A site that mixes β-strand backbone, hydrophobic side chains and charged groups poses a chemical problem: a binder has to cover the greasy surface while finding partners for the polar groups it takes away from water. Here the site belongs to a kinase from Emiliania huxleyi.

Target sequence: MRYLQFRETTSSTSTLGFRVDAIRLADGVDANCPDAQALKKITTEERVGEAVLQYVQGRLVLLQSFLKSLLQLRTALEACDAFLTHAFIRTSLLLIYSDATNNTSLHMIDLSRAYPAGCRLSHRAAWEAGNHEDGYLTGLDNLIRILERLDSAHVVSAFSFM

The starting design is a 64-residue minibinder: MSEEERKKAAKEVREALSSIPNPEENEELYQKILNGEIDESVGVLQISMRFDTEEGEKEYVELN

Its first helix lies against target F88 and L111, and its second against target L94 and I109. Binder residues 42–49 form a strand paired with target strands on both sides, and a long tail follows. All structures and binding outcomes here are computed predictions, not measurements. Each mutant is made from the reference, the best design so far, and substitutions always name binder residues.

Q: What does E5Y+R14W+N64D do?

A: It scores level with the start, which remains the reference. In the first helix, Y5 keeps the contact with target P116, while W14 leaves target L111. At the tail's end, D64 leaves target Y115. The pose shifts at no apparent net cost.

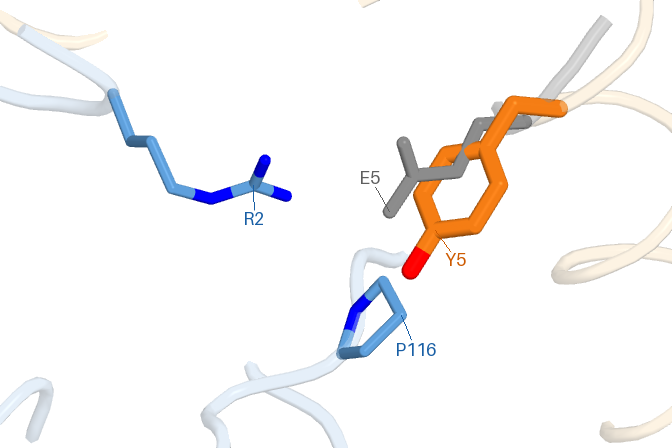
E5Y near target R2 and P116, with the old side chain gray, the new one orange and target residues blue. Throughout, dashed lines are the polar contacts of just the one model drawn; the text follows the consensus of the predictions, so the two can differ.

Q: How does the strand respond to V42I+L45V+M49S?

A: Predicted binding is about the same. I42 touches target I96, V45 takes the former place of binder I47 beside target F18 and L93, and S49 leaves methionine's hydrophobic pocket for target T13. The strand apparently compensates by sliding.

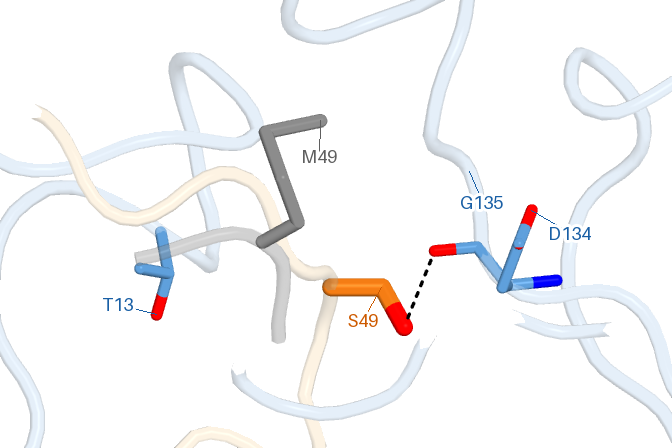
M49S with target T13, D134 and G135.

Q: What follows from Y60H in the tail?

A: The mutant ties with the reference. Tyrosine lies against target A87, I89, Y115 and H132, whereas histidine only grazes target W127. That aromatic packing therefore seems dispensable.

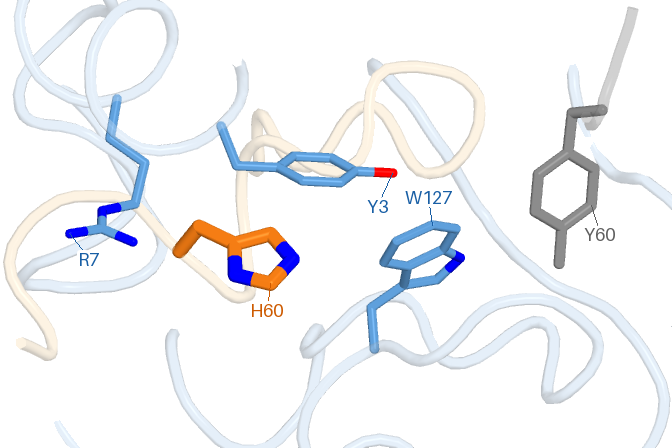
Y60H with target Y3, R7 and W127.

Q: How does M49L fare at the strand's end?

A: It scores alongside the reference. Leucine loses target L140 but still meets target F18, L93, Y136 and G139 and keeps the backbone bond to target T91, as suits an exchange between similar hydrophobic residues.

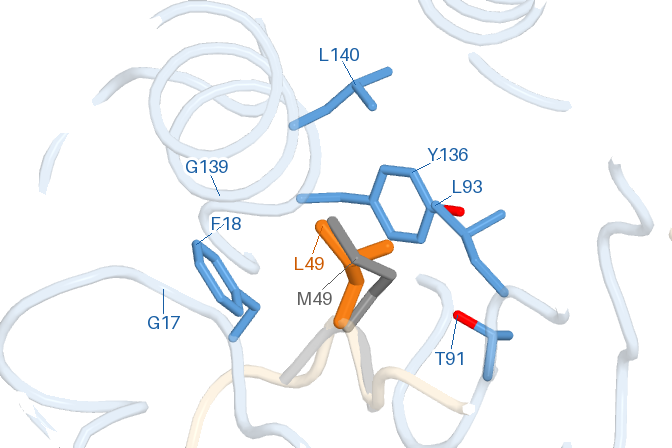
M49L among target F18, L93, Y136 and L140.

Q: What about V13I+Y30R+E59D?

A: Little change in binding is predicted. I13 occupies valine's patch around target F88 and L111. In the second helix, R30 retains target L94 and I109, plausibly through its hydrocarbon stem, and adds target H107. In the tail, the shorter D59 drops hydrogen bonds to target W127 and G130.

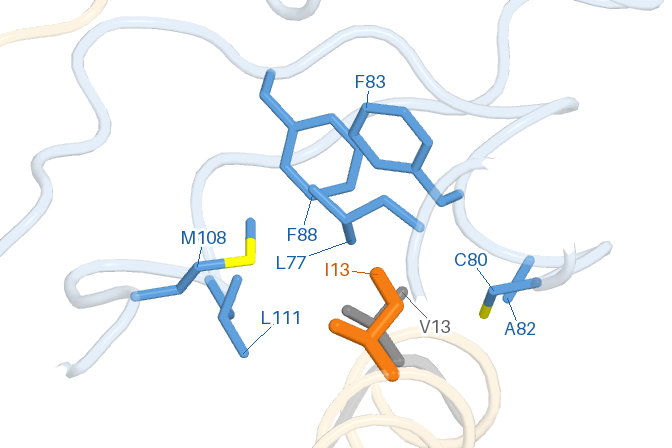
V13I among target A82, F83, F88 and L111.

Q: Where does E25D+S48T+E54G land?

A: It lands level with the reference. On the strand, T48 keeps serine's bonds to target R19 and D21, adds one to target S92 and touches target R90. D25 only brushes the target, and G54 gives up target L4. The added contacts bring no net benefit.

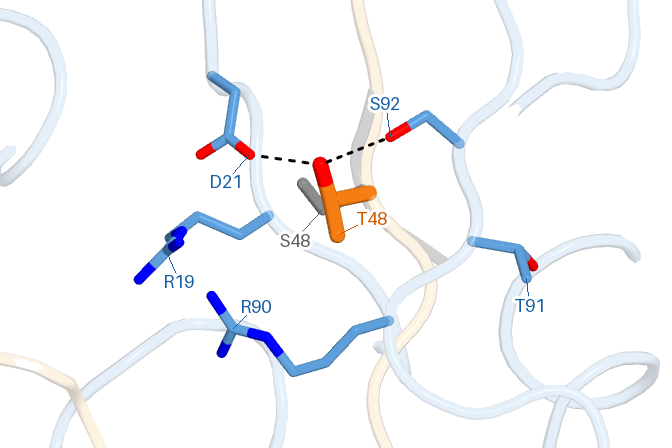
S48T with target R19, D21, R90 and S92.

Q: What is the effect of N22P+L45I+E59L?

A: Predicted binding holds steady. P22, between the helices, loses target S105. I45 stays among target I23, Y55 and L95 and adds target V20, preserving a hydrophobic fit. L59 trades hydrogen bonds for packing around target I89 and W127.

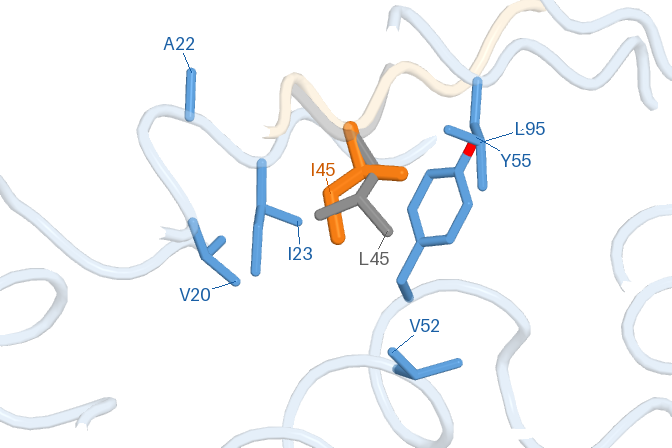
L45I among target V20, I23, Y55 and L95.

Q: What happens with M49G alone?

A: The mutant scores about the same. Glycine gives up all of methionine's packing, including that with target F18, L93 and Y136, yet the backbone bond to target T91 survives. Filling this pocket appears optional.

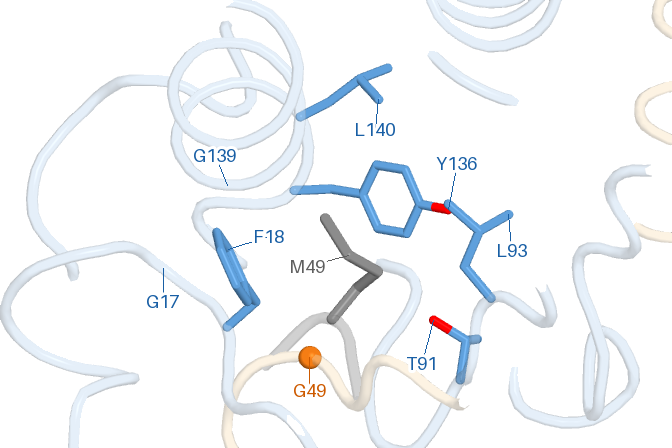
M49G with target F18, T91, L93 and Y136.

Q: How does A9E+Y60K+L63M compare?

A: It matches the reference. E9 adds a hydrogen bond to target H86, which alanine only touches. In the tail, K60 loses tyrosine's contacts while M63 finds target Q5, again suggesting that position 60 needs no ring.

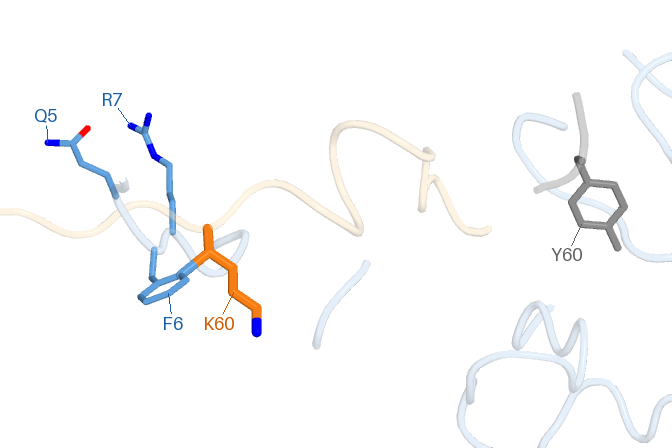
Y60K with target Q5, F6 and R7.

Q: What comes of R50A+E59Q+Y60E?

A: No real difference in binding is predicted. A50 removes a positive charge near target R7, R19 and R90, and its backbone bonds to target R90 instead of G17. Q59 and E60 move toward the target's N-terminus. Any relief of repulsion may be offset by lost tail contacts.

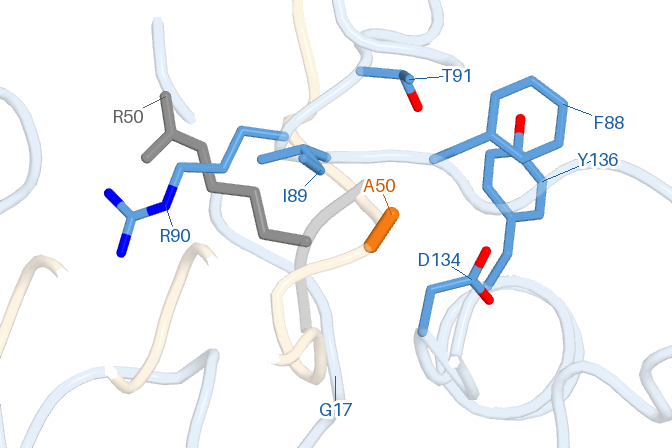
R50A with target G17, F88, R90 and D134.

Q: What does N26H+L45R+Q46V do?

A: It scores below the reference. R45 leaves target I23 and L95 and forms salt bridges with target D30 and D99. V46 pairs with target R24 instead of D21 and A22, so the strand has slipped, while H26 in the second helix bonds to target S105. A charge in leucine's hydrophobic seat is a plausible cause, though it is not tested alone.

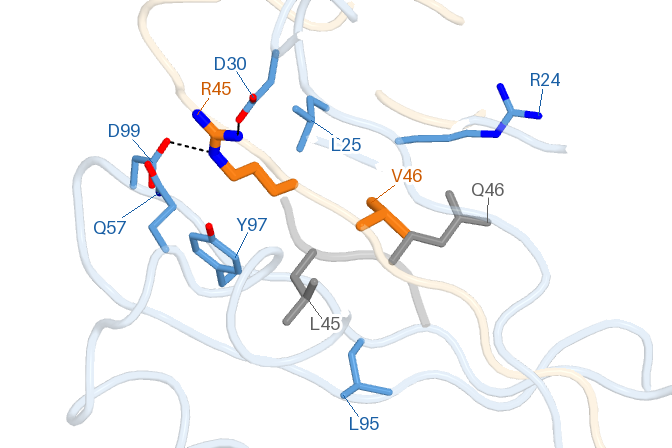
L45R+Q46V with target R24, D30, Y97 and D99.

Q: How does I47K fare in mid-strand?

A: This substitution is predicted to diminish binding, so the start remains the reference. Isoleucine rests on target F18 and pairs its backbone with target L93. The lysine mutant cannot be placed reliably, so its contacts are unknown, but a charge probably suits this nonpolar spot poorly.

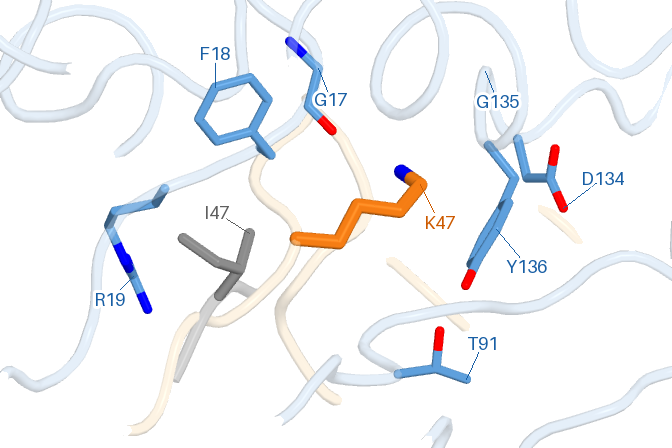
I47K laid onto the earlier pose, near target F18, T91 and Y136.

Q: What about P21Q+Y30H+E62K?

A: The mutant scores above the start and becomes the reference. Where proline merely skims target Q72, Q21 hydrogen-bonds to the backbone of target M108. H30 keeps target I109 but loses target L94, and position 62 has no lasting contact before or after. The new bond may secure the loop between the helices, but no single substitution can be credited.

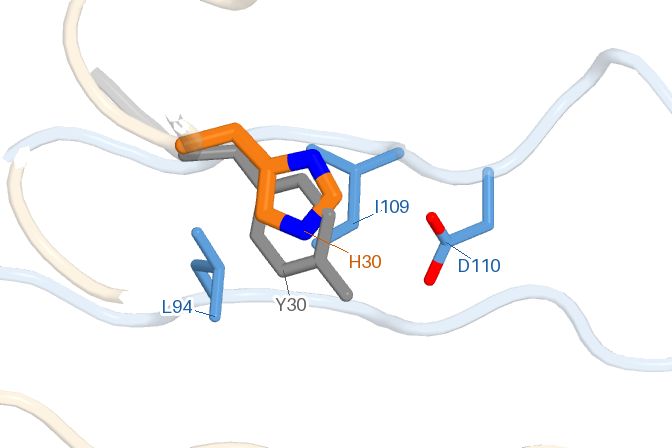
Y30H with target L94, I109 and D110.

Q: What does M49G do in this new background?

A: It scores level with the new reference and is not kept. Packing against target F18, L93 and Y136 again disappears while the backbone bond to target T91 persists, supporting the idea that this side chain contributes little.

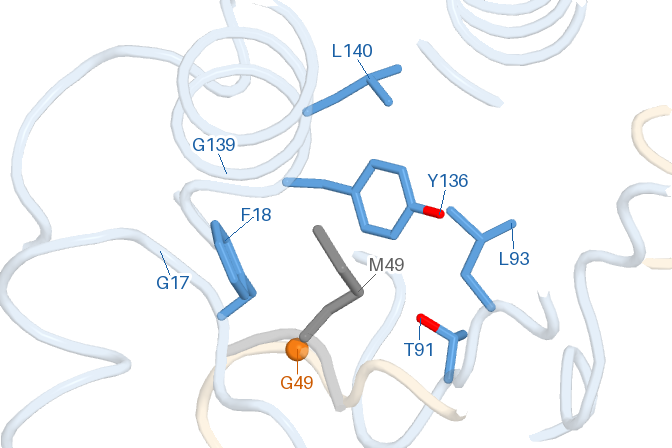
M49G with target F18, T91, Y136 and G139.

Q: How does the tail take E54A?

A: Alanine is predicted to boost binding and is carried forward. Glutamate makes only glancing contact with target R90, and alanine has no steady partner, so local contacts do not explain the gain. Farther away, binder Q21 now packs against target M108, and binder N26 bonds to that residue's backbone.

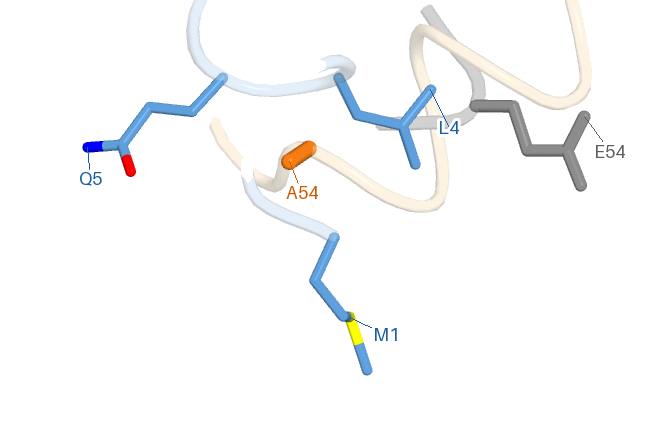
E54A with target M1, L4 and Q5.

Q: Where does S48D land?

A: It ties with the reference. Aspartate preserves the strand pairing and gains a salt bridge to target R19 and a hydrogen bond to target S92. It also sits near the negative charge of target D21, so attraction and repulsion may cancel.

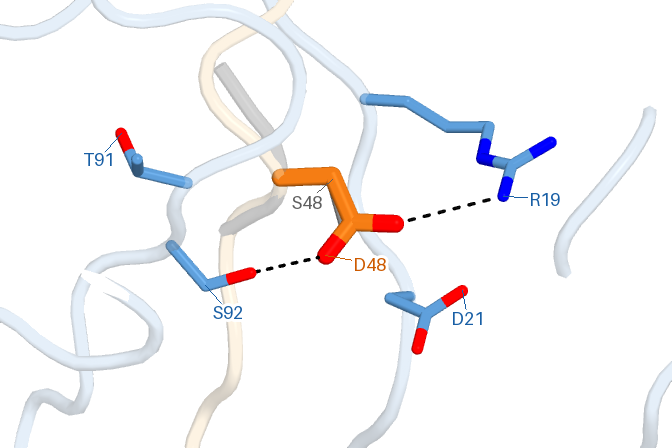
S48D with target R19, D21 and S92.

Q: What follows from V13N in the first helix?

A: Predicted binding hardly moves, and valine stays. Asparagine touches target H86 and F88 just as valine does, suggesting that this position tolerates a polar residue of similar size.

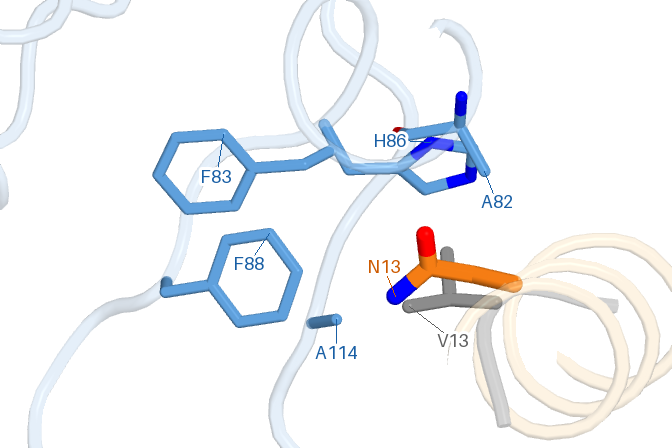
V13N with target H86, F88 and A114.

Q: What is the effect of N26V in the second helix?

A: It scores above the reference and replaces it. Valine gives up hydrogen bonds to target H107 and M108 but still lies against H107. The pose shifts, binder V13 gains target L111, and binder E27 is no longer close to the like-charged target D110. Better seating of the helices may outweigh the lost bonds.

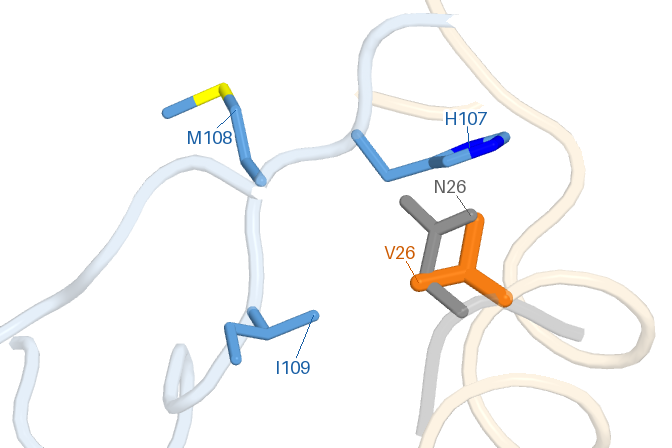
N26V with target H107, M108 and I109.

The best design overall carries P21Q+N26V+Y30H+E54A+E62K and scores far above the start, with a confidently predicted interface.

Final sequence: MSEEERKKAAKEVREALSSIQNPEEVEELHQKILNGEIDESVGVLQISMRFDTAEGEKEYVKLN

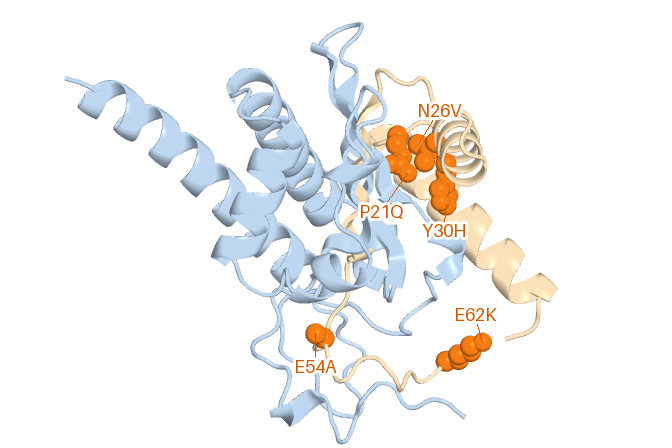
The final complex, with the target pale blue, the binder pale orange and side chains that differ from the start as orange spheres.

For this target, the predictions favor a binder strand at positions 43–49 whose backbone pairs with target R19–R24 on one side and target T91–Y97 on the other. They favor aliphatic side chains at binder 45, facing target I23, Y55 and L95, and at binder 47, facing target F18. Positive charge is best avoided at both, with the more direct evidence at 47. Binder 48, 49 and 60 accept varied side chains.

Around the strand, the favored binder lays L17 against target F88 and L111, puts a small nonpolar valine at 26 against target H107, and has alanine rather than glutamate at 54. It also uses Q21 to bond to the backbone of target M108 and H30 to cover target I109, choices supported only as a group with binder K62.